# Recognition of LrpA1 by a helical minibinder

The target, the HTH-type transcriptional regulator LrpA1: MSTESTEERILAALEEDAQASYAAIAERADVSKPTVRKYIDQLESDGVIVGYSADVDPKKLSGQSIAMVGIDVASEQYVEATRTLQELDSVQALYSSSGDHMLMAEVRAADGDALGDVISDEVLAIDGVTAAHPSFLQERLK

The starting design, a 79-residue minibinder: DVEDVKRALNEAEELMKEVTDPDAKREVELFLRQFENLFRDIKRLIKRDPKKGEKKMKRLKVMVKSFIKFIKELLEAQN

The site combined a target helix bearing Tyr78, Val79, Thr82 and Arg83, the loop preceding it, and a strand and loop running from Ser96 to Met102. The binder faced it with its second and third helices. Below, residues numbered 70 or lower are the binder's, and all higher numbers are the target's.

All structures and binding effects described here were computed, and none was measured. Each step was compared with the reference, the best design up to that point, which was initially the starting design.

## 1. Positions 35 and 70

The first step combined Phe35Tyr and Phe70Asp. Phe35 had rested against the target's Tyr78 and Val79, and Phe70 against Val79 and Arg83. The pair was predicted to weaken binding greatly and was discarded. No reliable complex emerged, but a hydroxyl and a carboxylate probably suited the nonpolar surface around Val79 poorly.

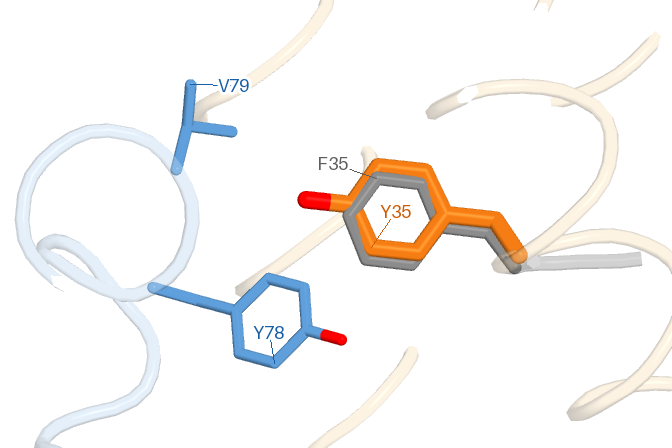
Phe35Tyr beside Tyr78 and Val79, with the old side chain in gray, the new one in orange and target residues in blue. In every panel, a dashed line is a polar contact in that particular model; the text goes by what most predictions agree on, which may be fewer bonds.

## 2. Positions 31 and 35

Phe31Tyr and Phe35Ile altered neighboring rings. Both had touched the target's Tyr78 and Val79, with Phe31 also reaching Thr82 and Arg83. Binding was predicted to weaken sharply, so the reference stood. The binder's placement was uncertain; an added hydroxyl or a shorter, branched side chain may have spoiled the fit against the target helix.

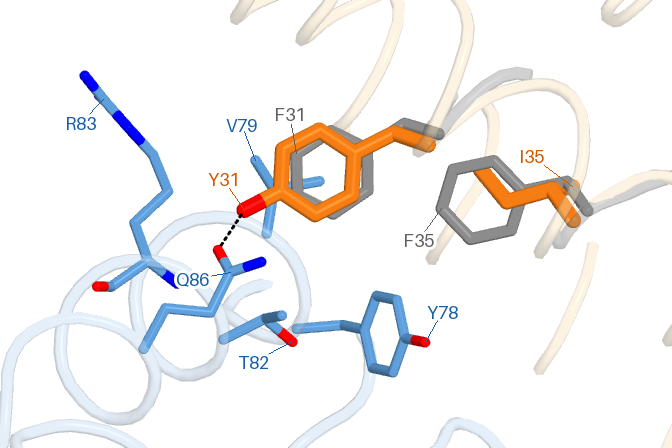
Phe31Tyr and Phe35Ile with the target's Tyr78, Val79, Thr82, Arg83 and Gln86.

## 3. Positions 34, 62 and 67

Gln34Glu, Val62Gly and Phe67Asn came next. Gln34 had hydrogen-bonded to the target's Tyr78 and touched Ser96, Val62 had met Ser75 and Glu76, and Phe67 had covered Val79. The set was dropped, being predicted to weaken binding severely. No dependable pose was found. Lost nonpolar cover over Val79 was one plausible cause, and added charge near an acidic site another.

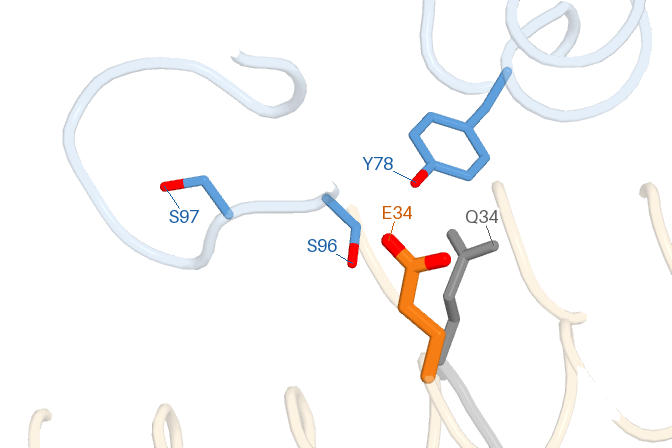
Gln34Glu, overlaid on the reference pose, near the target's Tyr78, Ser96 and Ser97.

## 4. Positions 27, 41 and 66

This step made Glu27Asn, Asp41Arg and Ser66Ala. Glu27 had formed a salt bridge with the target's Arg83, Asp41 had hydrogen-bonded to Ser98, and Ser66 had touched Glu76. These mutations were predicted to weaken binding greatly and were not kept. The complex could not be modelled reliably, perhaps because both carboxylates that engaged the target were gone.

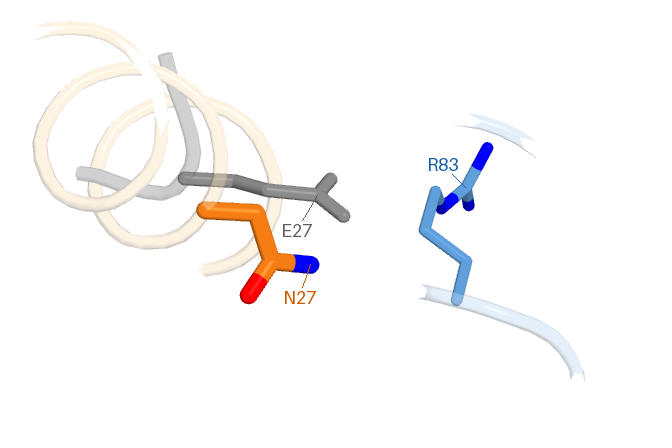
Glu27Asn beside the target's Arg83.

## 5. Positions 27, 59, 66 and 70

Glu27Arg, Arg59Gln, Ser66Lys and Phe70Val were applied together. Glu27 had paired with the target's Arg83, Arg59 had grazed Ser75, Ser66 had met Glu76, and Phe70 had lain against Val79 and Arg83. Predicted binding weakened substantially, leaving the reference unchanged.

Arg27 put positive charge beside Arg83, and Val70 lost steady contact with the target. Gln59 only brushed Ser75 and Met102, Lys66 still touched Glu76, and Leu38 gained contact with Ser97. Repulsion and the missing ring were the likeliest costs.

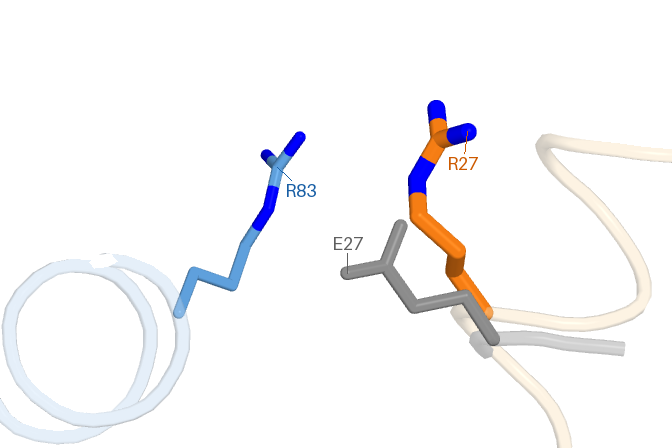
Glu27Arg beside the target's Arg83.

## 6. Positions 35, 38, 41 and 62

Here the mutations were Phe35Leu, Leu38Ser, Asp41Leu and Val62Met. Phe35 had touched the target's Tyr78 and Val79, Leu38 and Asp41 had met Ser98, and Val62 had adjoined Ser75 and Glu76. The combination was predicted to weaken binding heavily and was set aside. No trustworthy pose resulted, though leucine could not have preserved the hydrogen bond from Asp41 to Ser98.

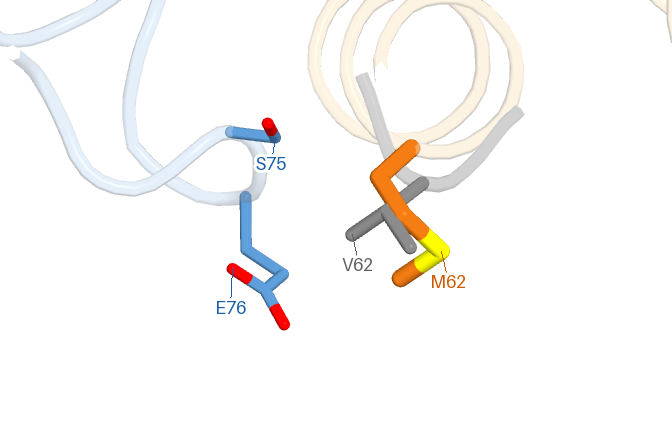
Val62Met near the target's Ser75 and Glu76.

## 7. Positions 31, 34 and 56

Phe31His, Gln34Met and Lys56Pro replaced a ring lying along the target helix, a hydrogen-bond partner of Tyr78, and a lysine bonded to the backbone of Gly99. A large weakening of binding was predicted, and the reference remained. The pose was unresolved. Besides removing those polar links, the mutations put proline in the binder's third helix, which may have distorted it.

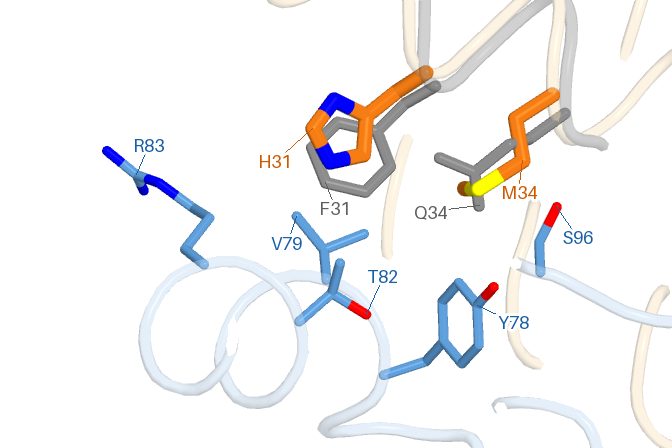
Phe31His and Gln34Met with the target's Tyr78, Val79, Thr82, Arg83 and Ser96.

## 8. Positions 27 and 56

Glu27Val and Lys56Arg changed the binder's partners for the target's Arg83 and the Gly99 backbone. They too were predicted to weaken binding greatly, and neither was retained. No convincing complex formed in the model. Since arginine preserved the charge at 56, the lost salt bridge at 27 was the more obvious suspect, though it was not tested alone.

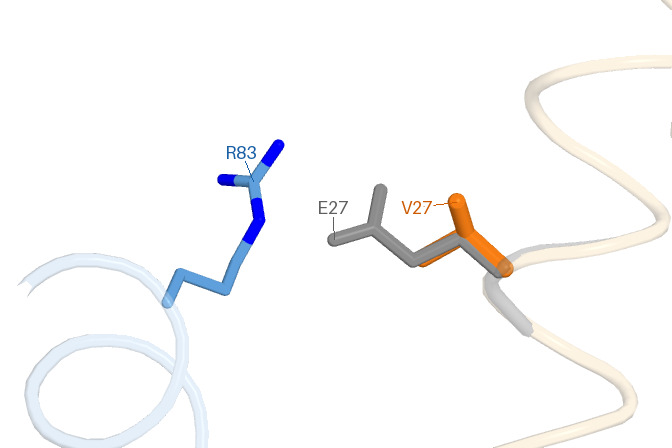
Glu27Val, overlaid on the reference pose, beside the target's Arg83.

## 9. Positions 35 and 52

Phe35Thr was paired with Lys52Arg. Phe35 had contacted the target's Tyr78 and Val79, while Lys52 had formed a salt bridge with Asp100. The variant was predicted to weaken binding markedly and was abandoned. Its placement was uncertain. Arginine could in principle still pair with Asp100, whereas small, polar threonine seemed a poor substitute for a ring.

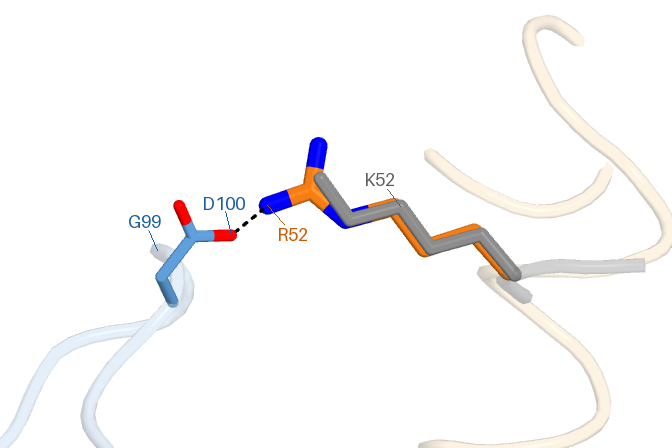
Lys52Arg near the target's Gly99 and Asp100.

## 10. Positions 8, 34 and 42

Ala8Leu, Gln34Ser and Ile42Phe followed. Of the old residues, only Gln34 had steadily engaged the target, through Tyr78 and Ser96. The trio was predicted to strengthen binding and became the reference.

Ser34 hydrogen-bonded to Ser96, Phe42 reached Ser98 and Met102, and Leu8 made no lasting target contact. Arg59 gained a hydrogen bond to the Val73 backbone, while Phe35 lost touch with Val79. The larger ring at 42 and the short polar link at 34 may both have helped.

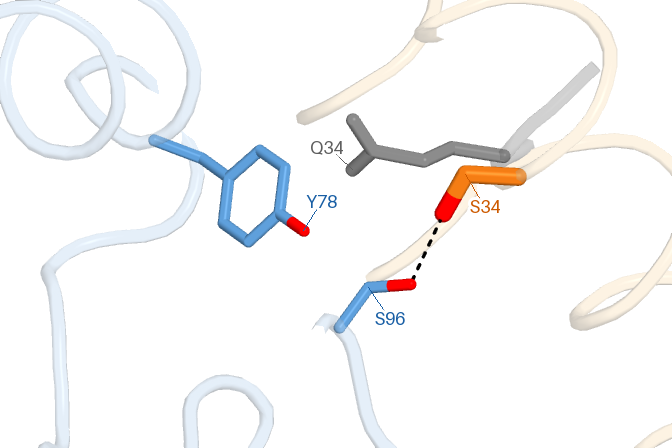
Gln34Ser with the target's Tyr78 and Ser96.

## 11. Positions 56, 59, 66 and 70

The third helix received Lys56Thr, Arg59Asn, Ser66Asn and Phe70Thr. Lys56 had hydrogen-bonded to the target's Gly99, Arg59 to Val73 and Ser75, and Ser66 to Glu76; Phe70 had covered Val79 and Arg83. This set was predicted to weaken binding and was not adopted.

Asn66 kept the bond to the Glu76 backbone, but Thr56 lost contact, and Asn59 and Thr70 only skimmed the target. Glu27 also nestled less closely against Arg83. The shortened side chains apparently lacked reach.

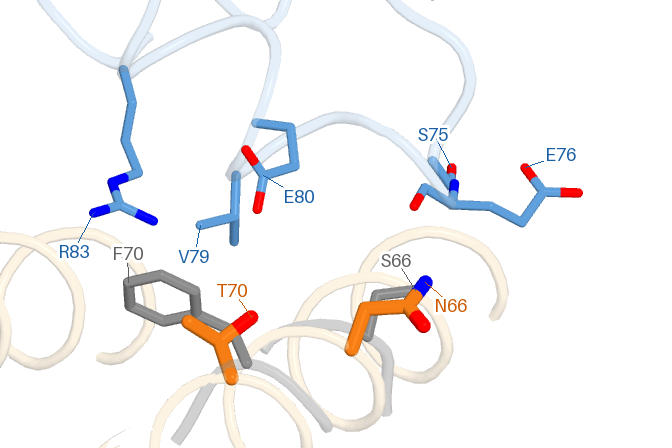
Ser66Asn and Phe70Thr near the target's Ser75, Glu76, Val79, Glu80 and Arg83.

## 12. Positions 31, 34, 41 and 56

This step introduced Phe31Tyr, Ser34Ala, Asp41Ser and Lys56Arg. Phe31 had spanned the target helix, and the others had hydrogen-bonded to Ser96, Ser98 and Gly99, respectively. Binding was predicted to weaken greatly, so the reference held.

Tyr31 bonded to Gln86 but left Tyr78, Phe35 regained Val79, and Ala34 and Ser41 lost their hydrogen bonds. Arg56 bonded to the Ser98 and Gly99 backbone and paired with Asp100, while Lys52 lost that salt bridge and Arg59 its bond to Val73. The new links evidently failed to repay those surrendered.

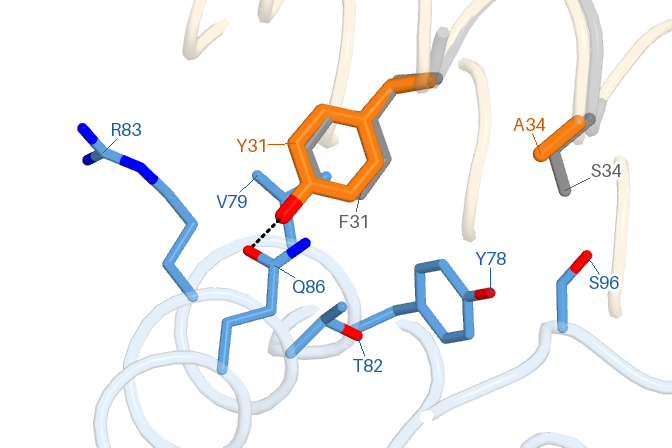
Phe31Tyr and Ser34Ala with the target's Tyr78, Val79, Thr82, Arg83, Gln86 and Ser96.

## 13. Positions 59 and 66

Arg59Gln and Ser66Asn were made as a pair. Arg59 had hydrogen-bonded to the target's Val73 and Ser75, and Ser66 to the Glu76 backbone. Together they were predicted to strengthen binding, giving a new reference.

Asn66 bonded to the backbone of Glu76, Tyr78 and Val79, Gln59 settled against Met102, and Lys56 added a bond to the Asp100 backbone. An amide plausibly suited the exposed backbone where the target helix began. Both mutations had appeared separately in weaker variants, so context probably mattered.

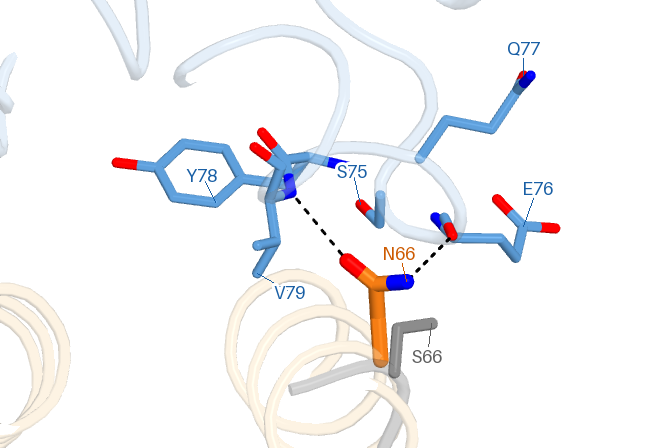
Ser66Asn beside the target's Ser75, Glu76, Gln77, Tyr78 and Val79.

## 14. Positions 34 and 35

Ser34Ile and Phe35Gln replaced the serine bonded to the target's Ser96 and the ring touching Tyr78. The prediction was a steep weakening of binding, and both were rejected.

Ile34 touched Tyr78 and Ser96 without a hydrogen bond, and Gln35 made no stable contact. Gln59 traded Met102 for a backbone bond to Ser75, and Asn66 lost its bonds to Glu76 and Tyr78. Removing the ring may have shifted the binder enough to disturb its third helix.

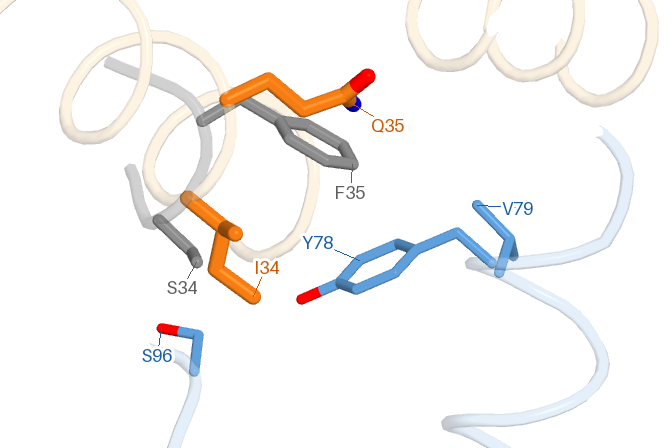
Ser34Ile and Phe35Gln with the target's Tyr78, Val79 and Ser96.

## 15. Positions 34, 42 and 59

Ser34Gln, Phe42Ile and Gln59Arg restored starting residues. Ser34 had bonded to the target's Ser96, Phe42 had touched Ser98 and Met102, and Gln59 had also met Met102. The reversal was predicted to weaken binding and was not carried forward.

Gln34 recovered its bond to Tyr78, but Ile42 lost contact, Arg59 merely grazed Ser75, and Lys56 lost its Asp100 backbone bond. Reduced cover over Met102 was a likely contributor.

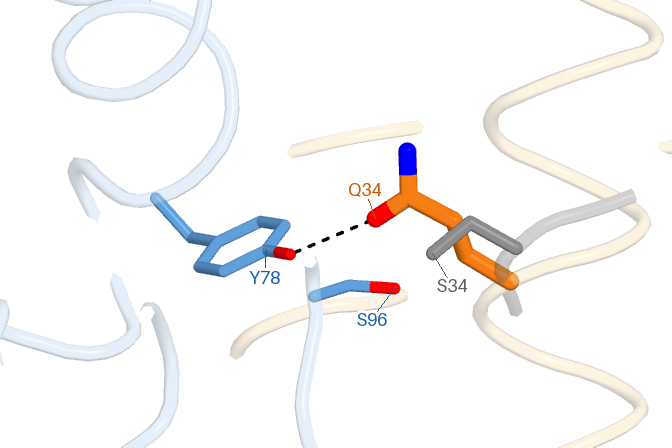
Ser34Gln with the target's Tyr78 and Ser96.

## 16. Positions 3, 29, 38 and 62

Glu3Met, Glu29Asp, Leu38Tyr and Val62Gly were combined. Neither glutamate had steadily touched the target; Leu38 had met Ser98, and Val62 had met Ser75 and Glu76. Predicted binding strengthened, and this variant became the reference.

Tyr38 lay against Tyr78, Ser96, Ser97, Ser98 and Met102, hydrogen-bonding to Tyr78 and the Met102 backbone. Gly62 scarcely reached Ser75, and Met3 and Asp29 made no steady contact. The Gln59 backbone bonded to Ser75, and Asn66 gained contact with Gln77. Tyrosine, offering both bulk and a hydroxyl, was the likeliest contributor, although no variant isolated it.

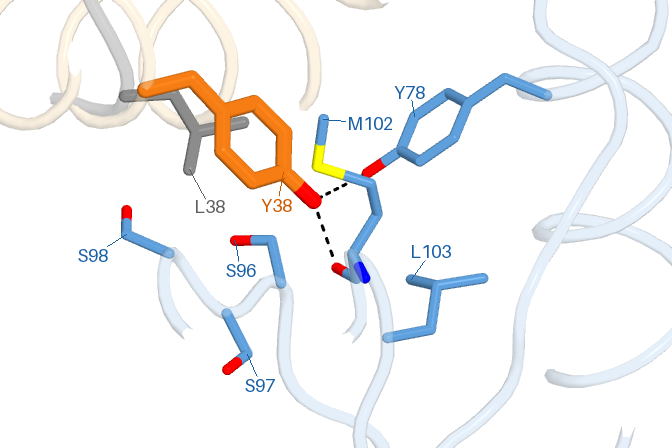
Leu38Tyr among the target's Tyr78, Ser96, Ser97, Ser98, Met102 and Leu103.

## 17. Positions 27, 38, 66 and 67

Glu27Leu, Tyr38Leu, Asn66Arg and Phe67Pro were tried together. Glu27 had paired with the target's Arg83, Tyr38 had bridged Tyr78 and Met102, Asn66 had bonded to the helix backbone and Glu80, and Phe67 had covered Val79. They were predicted to weaken binding drastically and were discarded. No reliable pose remained, plausibly because several anchors vanished as proline entered a helix.

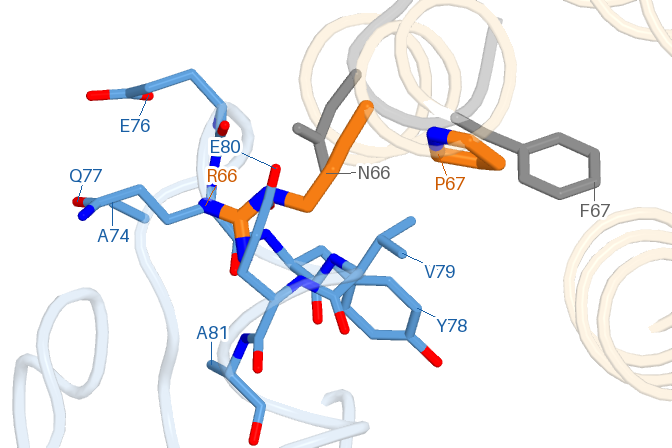
Asn66Arg and Phe67Pro, overlaid on the reference pose, near the target's Glu76, Gln77, Tyr78, Val79 and Glu80.

## What the target favored

The best design, from step 16, carried the mutations of steps 10, 13 and 16. It was predicted to bind far more strongly than the starting design, with a confidently modelled interface.

Its sequence: DVMDVKRLLNEAEELMKEVTDPDAKREVDLFLRSFENYFRDFKRLIKRDPKKGEKKMKQLKGMVKNFIKFIKELLEAQN

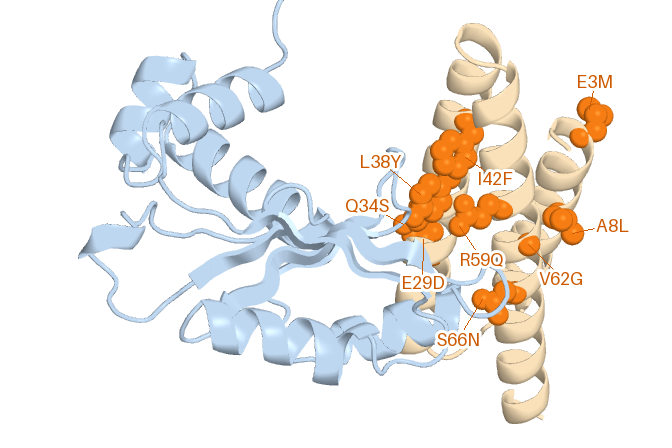
The final complex, with the target in pale blue, the binder in pale orange and side chains differing from the start as orange spheres.

Because mutations always came in groups, preferences at single positions remained inferences. The predictions favored a nonpolar core of binder Phe31, Phe35, Met63, Phe67 and Phe70 over the target's Tyr78 and Val79, extended toward Ser98 and Met102 by Tyr38 and Phe42. Around it, they favored short polar side chains at binder positions 34, 41 and 66: serine for Ser96, aspartate for Ser98, and asparagine for the backbone at the start of the target helix. Gln59 added contact with Met102, and complementary charges completed the rim, with Glu27 facing Arg83, and Lys52 and Lys56 facing the Asp100 loop.

The predictions disfavored variants that replaced the core phenylalanines, even with tyrosine, removed or reversed the charge at 27, gave up the hydrogen bonds to the target's Ser96 and Ser98, or put proline in the binder's third helix.